Nanobody variants against an actinomycete RidA

A glutamate stands out at one end of a helical face otherwise made largely of alanines. This face and its neighboring loops form the binding site on the target, the enamine deaminase RidA from Actinomycetes. All structures and binding changes described here are predictions of a computational model, not experimental observations.

Target sequence: MTLQKTFDNPAAVPPPAGSFSHVVRLGLGGDDALLFVSGQVALDADGRVVGPADMRAQARHVMESLAAILAAHGGTLADVVNIRSFVTDMGLLAEYAEVRRGYFSGPPPSSTTVEVSRLFRDSALLEVEITAAVTGGQGA

Starting nanobody (VHH) sequence: EVQLVESGGGLVQPGRSLTLSCAASGFTVSNNVLGWYRQAPGKQRELVAAIFKEYKSYADSVKGRFTISRDNAKNSIYLQMNSLRPEDTALYYCAATLGYTGKKFWGQGTQVTVSS

The two are predicted to dock like this:
């Protein structure tokens, strides 16, 4: 058995609202891993949507939550290889795209963006799911 | 030029404490991911503690015993290691992952040996 799975809920985000983990770490040997991160919605510590009707505020909060989850595993958003974005209104896509662009400066990850009828919370405009590839196997 | 310089390692008895320091240059510690990693003989390097903005995280094996902190004015991070055990013996590295590039930088390491 060489495949190690670790299920984690970093304190940086509110506890999962249901039967899921915020991140699953799939070990690739040493400190190298794939991180599967559950879709994040802009929720404060009390589980309320941040910035109702404000896509830019929600996008910033979501990207910061993703970054904090990755940081708990030694990674950054630059380690993201796949991103899936779910919006409730494609009319707000440009606002999300502008904020998202500020969080990625190197080669962009593979990407899907779709409009959906509803998200987990009624005032949530955006949910973002990522997969990241992190490494710690670099020599000192 | 990005540099990370660790200090504070040494030989200590079980149950004692040490504080590791990591001085950073070439970037600011305040908005990047920094962490302490360790590598015991014959083992893979493992993340021990990480800090990003106000968020701190720890490996299960050190929770409640180790504390990571950051001093923005000194551009440094620290690892307070309490209740040290022989299994904490390792070469401890400071590492930074720069948010805008994802590039990871490593210090040279400082040895911590916990032995009677």
């Amino acid at each position: 058995m060489t495949l190690q799975k670790t299920f984690d809920n970093p304190a940086a985000v509110p506890p999962p609202a249901g039967s899921f983990s915020h991140v699953v770490r799939l070990g690739l040997g040493g400190d190298d891993a794939l991180l599967f991160v559950s879709g994040q919605v802009a929720l404060d510590a009390d589980g309320r949507v941040v910035g109702p009707a404000d896509m830019r505020a929600q996008a910033r909060h979501v990207m910061e939550s993703l970054a904090a989850i990755l940081a708990a595993h030694g990674g950054t958003l630059a380690d993201v290889v796949n991103i899936r974005s779910f919006v409730t209104d494609m009319g707000l896509l440009a606002e999300y795209a502008e904020v998202r662009r500020g969080y990625f400066s190197g080669p962009p990850p593979s990407s899907t963006t779709v409009e959906v009828s509803r998200l987990f919370r009624d005032s949530a405009l955006l949910e973002v799911e990522i997969t990241a590839a992190v490494t710690g196997g670099q020599g000192a | 030029e990005v540099q990370l310089v660790e200090s504070g390692g040494g030989l200590v008895q079980p149950g004692r404490s040490l504080t590791l320091s990591c001085a950073a240059s070439g970037f600011t510690v305040s908005n990047n991911v920094l962490g302490w990693y360790r590598q015991a003989p014959g083992k893979q390097r493992e993340l021990v503690a990480a800090i990003f903005k106000e968020y701190k995280s720890y490996a299960d094996s050190v929770k409640g015993r180790f504390t990571i902190s950051r001093d923005n004015a000194k551009n440094s991070i620290y690892l307070q290691m309490n209740s040290l055990r022989p299994e904490d013996t390792a070469l401890y590295y400071c590492a930074a992952t720069l948010g805008y590039t994802g590039k990871k930088f490593w210090g040279q390491g400082t040895q911590v040996t916990v032995s009677s």

Numbering is sequential along each chain and follows no antibody scheme. In the starting complex, the binder's CDR2 lies along the helix: K53 forms a salt bridge with the target glutamate, E64, while F52 rests on target A67 and A71, Y55 on target A12 and A68, and S57 on target A72. V33 of CDR1 spans target A71 and T76. In CDR3, T97 also meets target T76, the backbone of Y100 hydrogen-bonds to target S105, and K104 hydrogen-bonds to the backbone of target G74. Framework residues R45, L47 and W106 touch target D31, H73 and G136, respectively. Each variant is made from the running best, initially this starting design, and compared with it. Mutations always refer to the binder.

With K104Q introduced, the predicted affinity of the binder for the target falls. The CDR3 lysine donates a hydrogen bond to the backbone of target G74, just past the end of the helix, where exposed carbonyl groups generally welcome a positive charge. Glutamine can also donate hydrogen bonds, but it is shorter and neutral. The variant cannot be placed reliably on the target, so lost reach or charge is only an inferred cause.

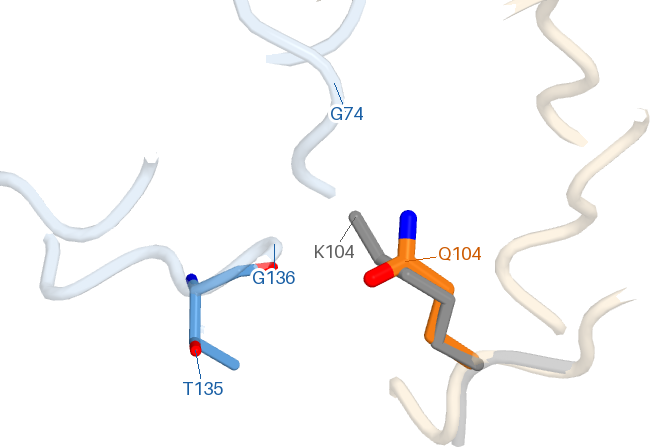
K104Q is overlaid on the earlier pose, with the old side chain in gray, the new one in orange and target G74, T135 and G136 in blue. These views use one predicted model apiece and draw its polar contacts as dashes; a bond that most other predictions lack is treated as absent in the text.

Under Y55A, the computed affinity moves downward. The tyrosine in CDR2 covers target A12 and A68, bridging a loop and the helix, whereas the alanine variant has no well-defined binding mode. Because the target's alanines project so little, the binder probably has to supply the bulk at this spot, and a methyl group supplies very little.

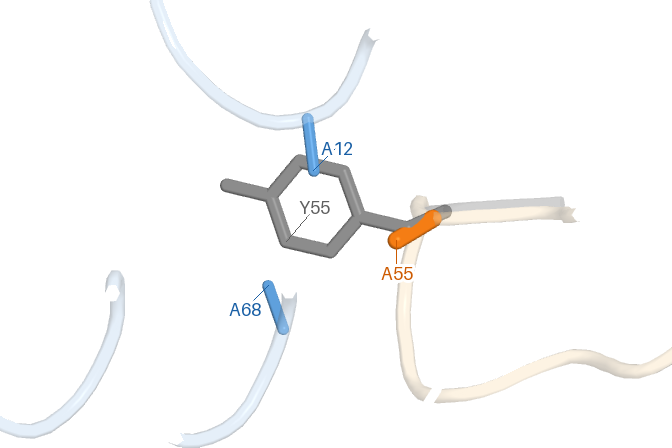
Y55A is superimposed on the earlier pose beside target A12 and A68.

If Y55V were made, binding would be expected to weaken. Valine offers more nonpolar surface than alanine, yet it too yields no dependable complex. It branches close to the backbone and presumably cannot extend across target A12 and A68 as a flat ring does, which suggests that hydrophobicity alone is not enough here.

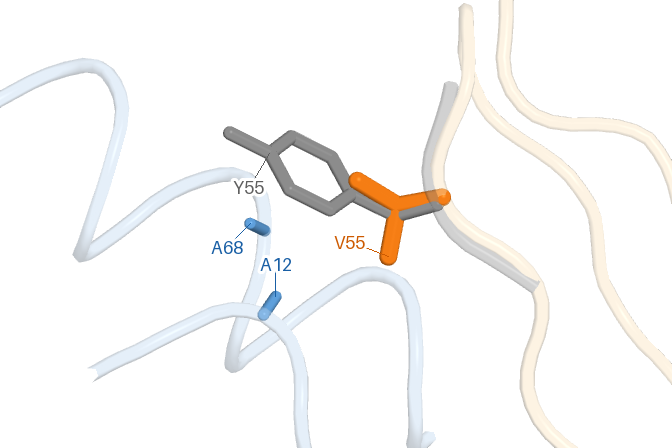
Y55V is laid onto the earlier pose, with target A12 and A68 drawn.

With K53D/K104Q introduced, modelled affinity falls, and the binder's position becomes uncertain. Aspartate replaces the CDR2 lysine that pairs with target E64, which would bring like charges together, while glutamine again replaces the lysine bonded to target G74. Since K104Q is unfavorable alone, the variant does not establish a separate cost for K53D.

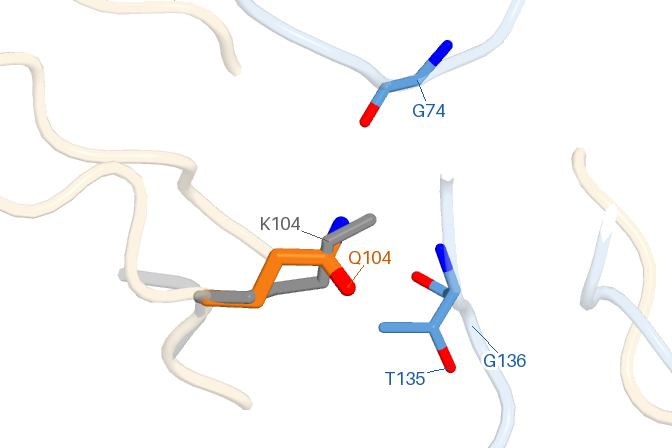
The K104Q mutation of K53D/K104Q is shown on the earlier pose near target G74, T135 and G136.

Under S57N, predicted affinity declines. The small CDR2 serine sits against target A72, near the end of the helix. Asparagine brings a larger amide that may lack both room and a hydrogen-bonding partner beside a methyl group, although no trustworthy structure of the variant is available to confirm this.

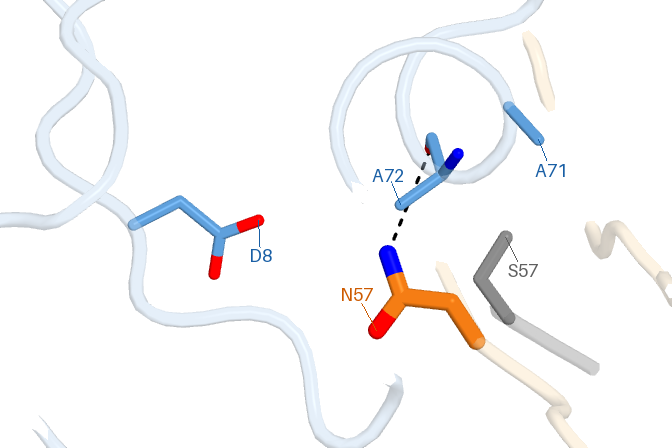
S57N is shown with target D8, A71 and A72.

If F52L were made, the model predicts that binding would be compromised. The phenylalanine in CDR2 lies over target A67 and A71, which are one helical turn apart and present a shallow nonpolar surface. Leucine keeps the hydrophobic character but gives no settled complex, plausibly because its branched tip covers that surface less well than a broad ring.

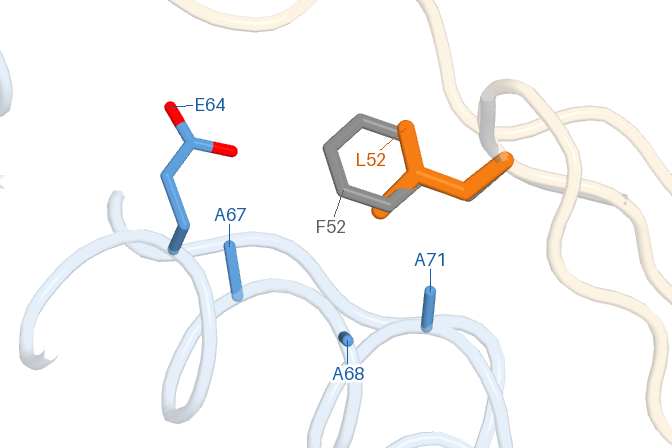
F52L is overlaid on the earlier pose alongside target E64, A67, A68 and A71.

With V33N introduced, computed affinity drops. The CDR1 valine contacts target A71 and T76, both of which offer methyl groups. Asparagine is of similar size but polar, and shielding its amide from water without a compensating bond would be costly. This remains an inference, as the variant's contacts are unresolved.

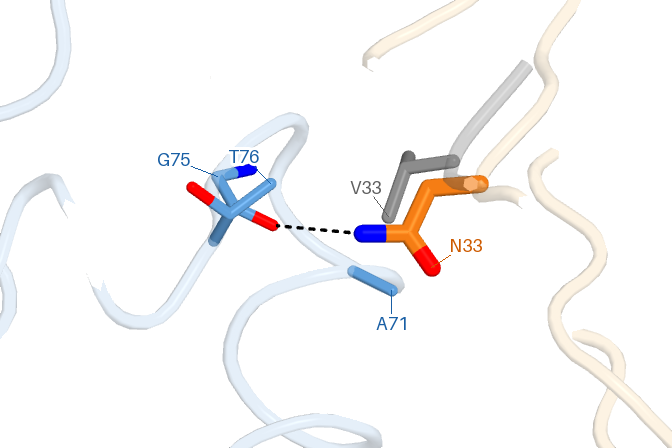
V33N appears next to target A71, G75 and T76.

Under S57Y, modelled affinity moves downward. The serine's contact with target A72 gives way to an arrangement that the model cannot define. Aromatic rings fit nearby at binder positions 52 and 55, but position 57 may approach the helix too closely to accommodate another.

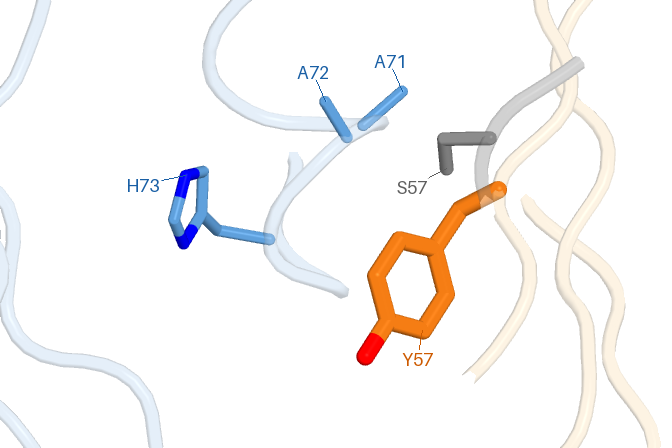
S57Y is drawn with target A71, A72 and H73.

If S57G were made, binding would be predicted to suffer. Crowding cannot be the reason here, since glycine has no side chain. The mutation removes the atoms that meet target A72 and makes the backbone more flexible, and either effect could explain why no convincing complex emerges.

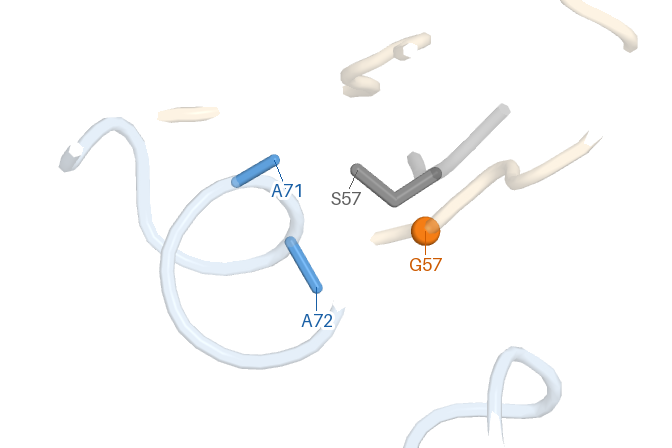
S57G is shown opposite target A71 and A72.

With S57R introduced, expected affinity falls, and the docking is again uncertain. Arginine puts a long, charged side chain where serine meets the small, uncharged target A72. Together with the other substitutions at this position, the result suggests a close fit that calls for a side chain, but only a compact one.

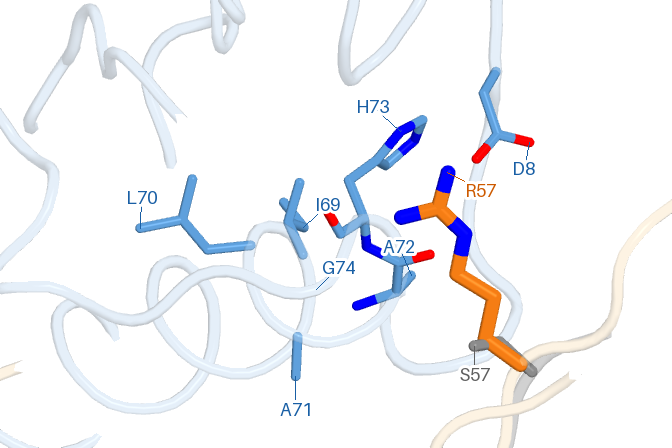
S57R is placed on the earlier pose near target D8 and the stretch from I69 to G74.

Under G102N, predicted affinity decreases. This CDR3 glycine only grazes target T76 and A78, and the variant has no reliable placement, so the contacts do little to explain the result. Glycine may permit a turn or a close approach that asparagine hinders. The starting design is still the running best.

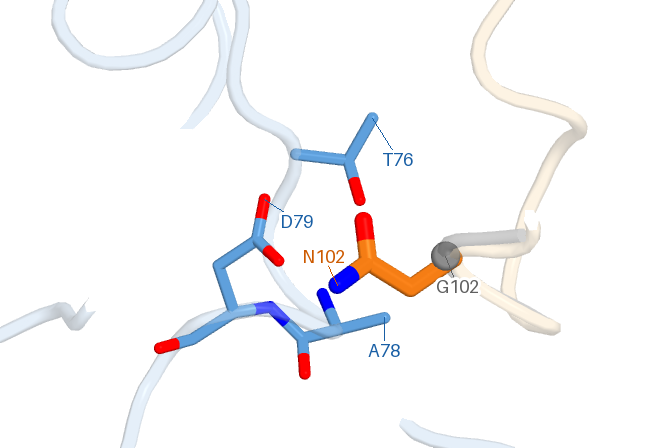
G102N is superimposed on the earlier pose with target T76, A78 and D79.

If Y55F/T97S were made, binding would be expected to improve. In CDR2, phenylalanine keeps the tyrosine's contacts with target A12 and A68, so that packing does not need the hydroxyl. In CDR3, position 97 exchanges threonine's packing against target T76 for a serine hydrogen bond to the backbone of target G74. A fully nonpolar ring suits the alanines, and a small hydroxyl group suits exposed backbone, but neither mutation is tested alone and the gain belongs to the pair. Both are carried forward in the new running best.

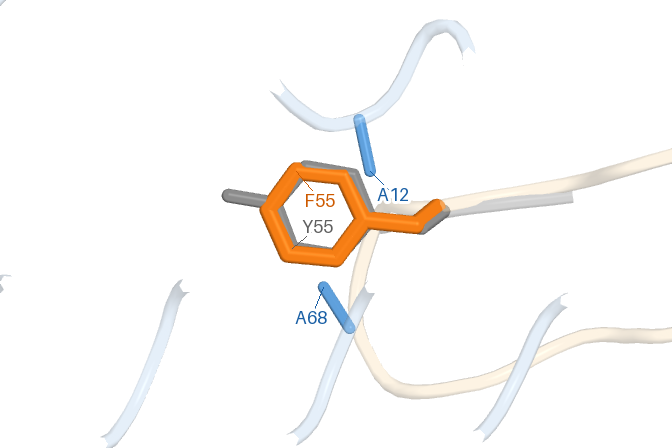
The Y55F mutation of Y55F/T97S is shown against target A12 and A68.

With S57N introduced into this new background, computed affinity falls sharply. Serine still rests on target A72 in the running best, and the asparagine variant once more lacks a credible bound arrangement. The changes at binder positions 55 and 97 apparently do nothing to make the larger amide acceptable.

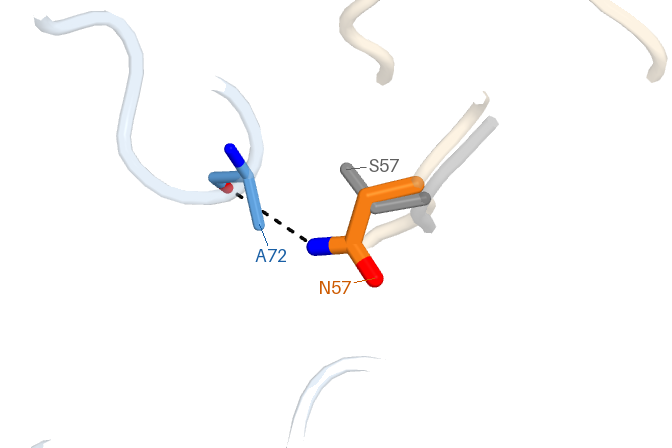
S57N is drawn beside target A72.

Under G99A, predicted affinity moves strongly upward. Glycine and alanine at this CDR3 position both make only glancing contact with target T76, so the contacts do not account for the gain. One possibility is that alanine, which allows fewer backbone conformations, helps hold the loop in its bound shape. G99A joins Y55F/T97S in the running best.

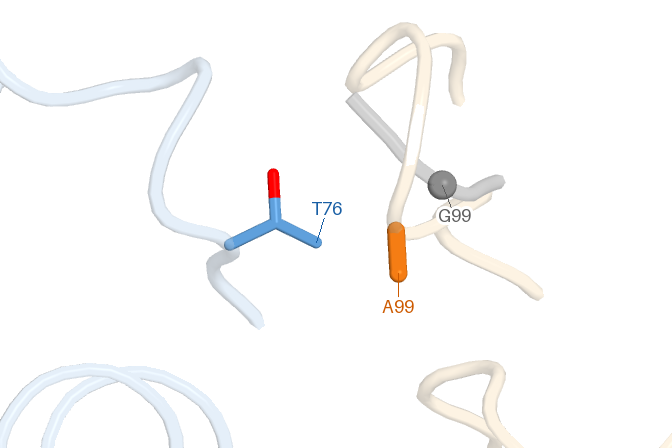
G99A is shown with target T76.

If S57W were made, modelled binding would be severely compromised. The largest side chain replaces the serine that lies against target A72, and the binder no longer takes up a definite position. As with tyrosine, a likely reading is that the ring finds too little space and disturbs the seating of CDR2 on the helix.

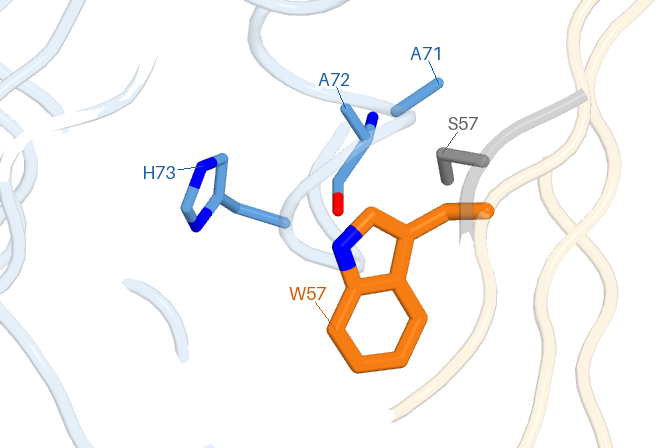
S57W appears with target A71, A72 and H73.

With F55Y/K104S introduced, predicted affinity falls steeply, leaving no dependable structure. F55Y restores the hydroxyl to the ring over target A12 and A68, while K104S greatly shortens the side chain that bonds to target G74 and removes its charge. Tyrosine is compatible with the starting complex and K104Q is unfavorable alone, so loss of the lysine is the stronger suspect, though the two effects are not separated.

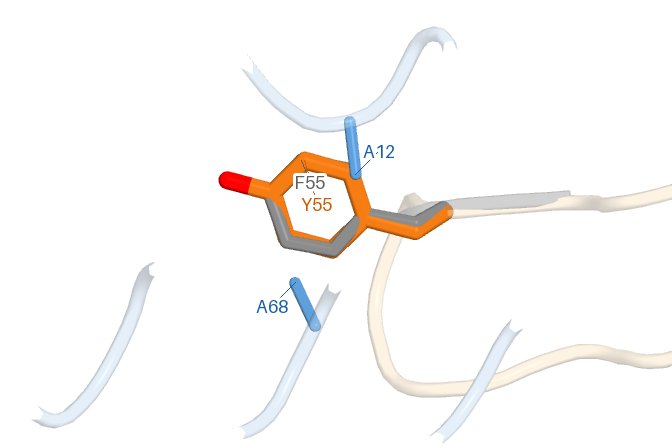
The F55Y mutation of F55Y/K104S is laid onto the earlier pose near target A12 and A68.

Under Y100D, computed affinity moves upward. In the running best, this CDR3 tyrosine leans on target S105 and also hydrogen-bonds to it through the binder's backbone. Aspartate gives up the packing and keeps the bond, so the ring appears dispensable. No new contact explains the improvement, although a short, well-solvated side chain may suit the loop better. Y100D is carried forward.

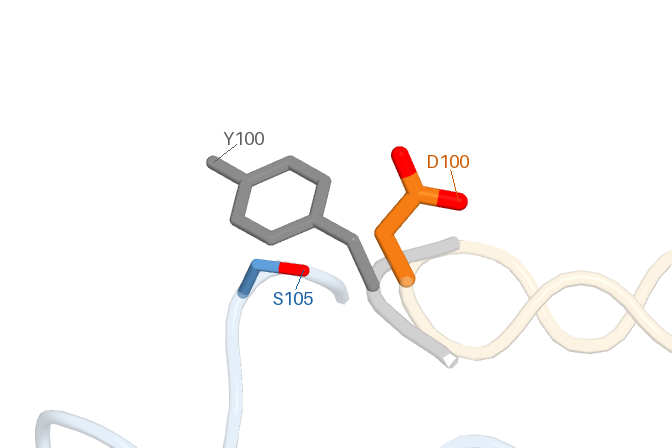
Y100D is shown next to target S105.

If A99R/F105L were made, binding would be expected to weaken greatly. Within CDR3, A99 only brushes target T76 and A78, and F105 has no persistent contact with the target, yet the double mutant cannot be positioned with confidence. Arginine may be too bulky for the space that alanine occupies, or leucine may support the base of the loop less well than phenylalanine. The loss cannot be assigned to either mutation, and neither is kept.

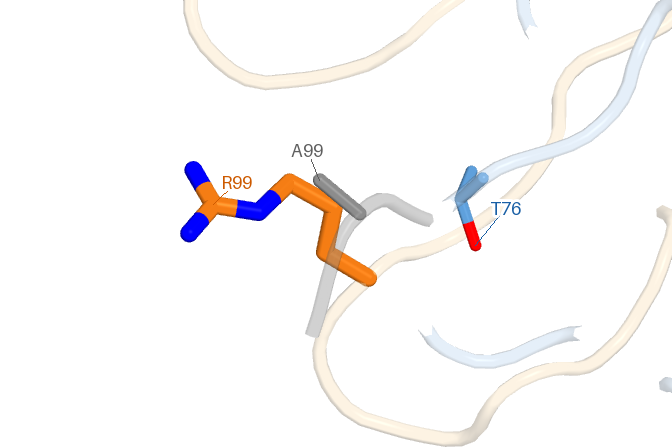
The A99R mutation of A99R/F105L is overlaid on the earlier pose beside target T76.

The best design overall is Y55F/T97S/G99A/Y100D. It is predicted to bind far better than the starting nanobody, and its interface is modelled with confidence.

Final sequence: EVQLVESGGGLVQPGRSLTLSCAASGFTVSNNVLGWYRQAPGKQRELVAAIFKEFKSYADSVKGRFTISRDNAKNSIYLQMNSLRPEDTALYYCAASLADTGKKFWGQGTQVTVSS

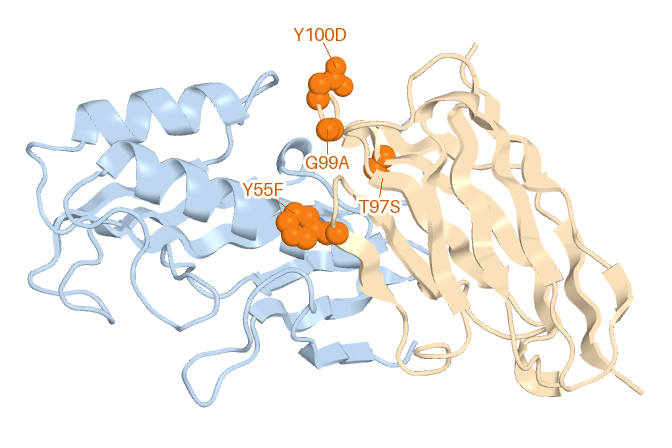
The whole final complex is shown with the target in pale blue, the binder in pale orange and the side chains that differ from the start as orange spheres.

On the alanine-rich helix of this target, the predictions favor a binder that supplies broad nonpolar side chains. Binder F52 covers target A67, A68 and A71, binder F55 covers target A12 and A68, and the compact binder V33 meets target A71, G74 and T76. Position 57 is best left as serine against target A72, since asparagine, tyrosine, glycine, arginine and tryptophan all lower predicted affinity. Around this patch, binder K53 and R45 form salt bridges with target E64 and D31, respectively, L47 rests on target H73, and W106 lies against target D31 while bonding to the backbone of target G136. These surrounding contacts are present in the final model, but no variant tests them individually.

Beyond the helix, the predictions favor hydrogen-bond donors that reach the backbone of target G74, here binder S97 and K104, together with small CDR3 residues: alanine at 99, glycine at 102 and aspartate at 100, whose backbone bonds to target S105. They argue against replacing the rings at binder positions 52 and 55 with smaller aliphatic groups, placing an amide at 33 or 102, changing the size of residue 57, or giving up the lysine at 104.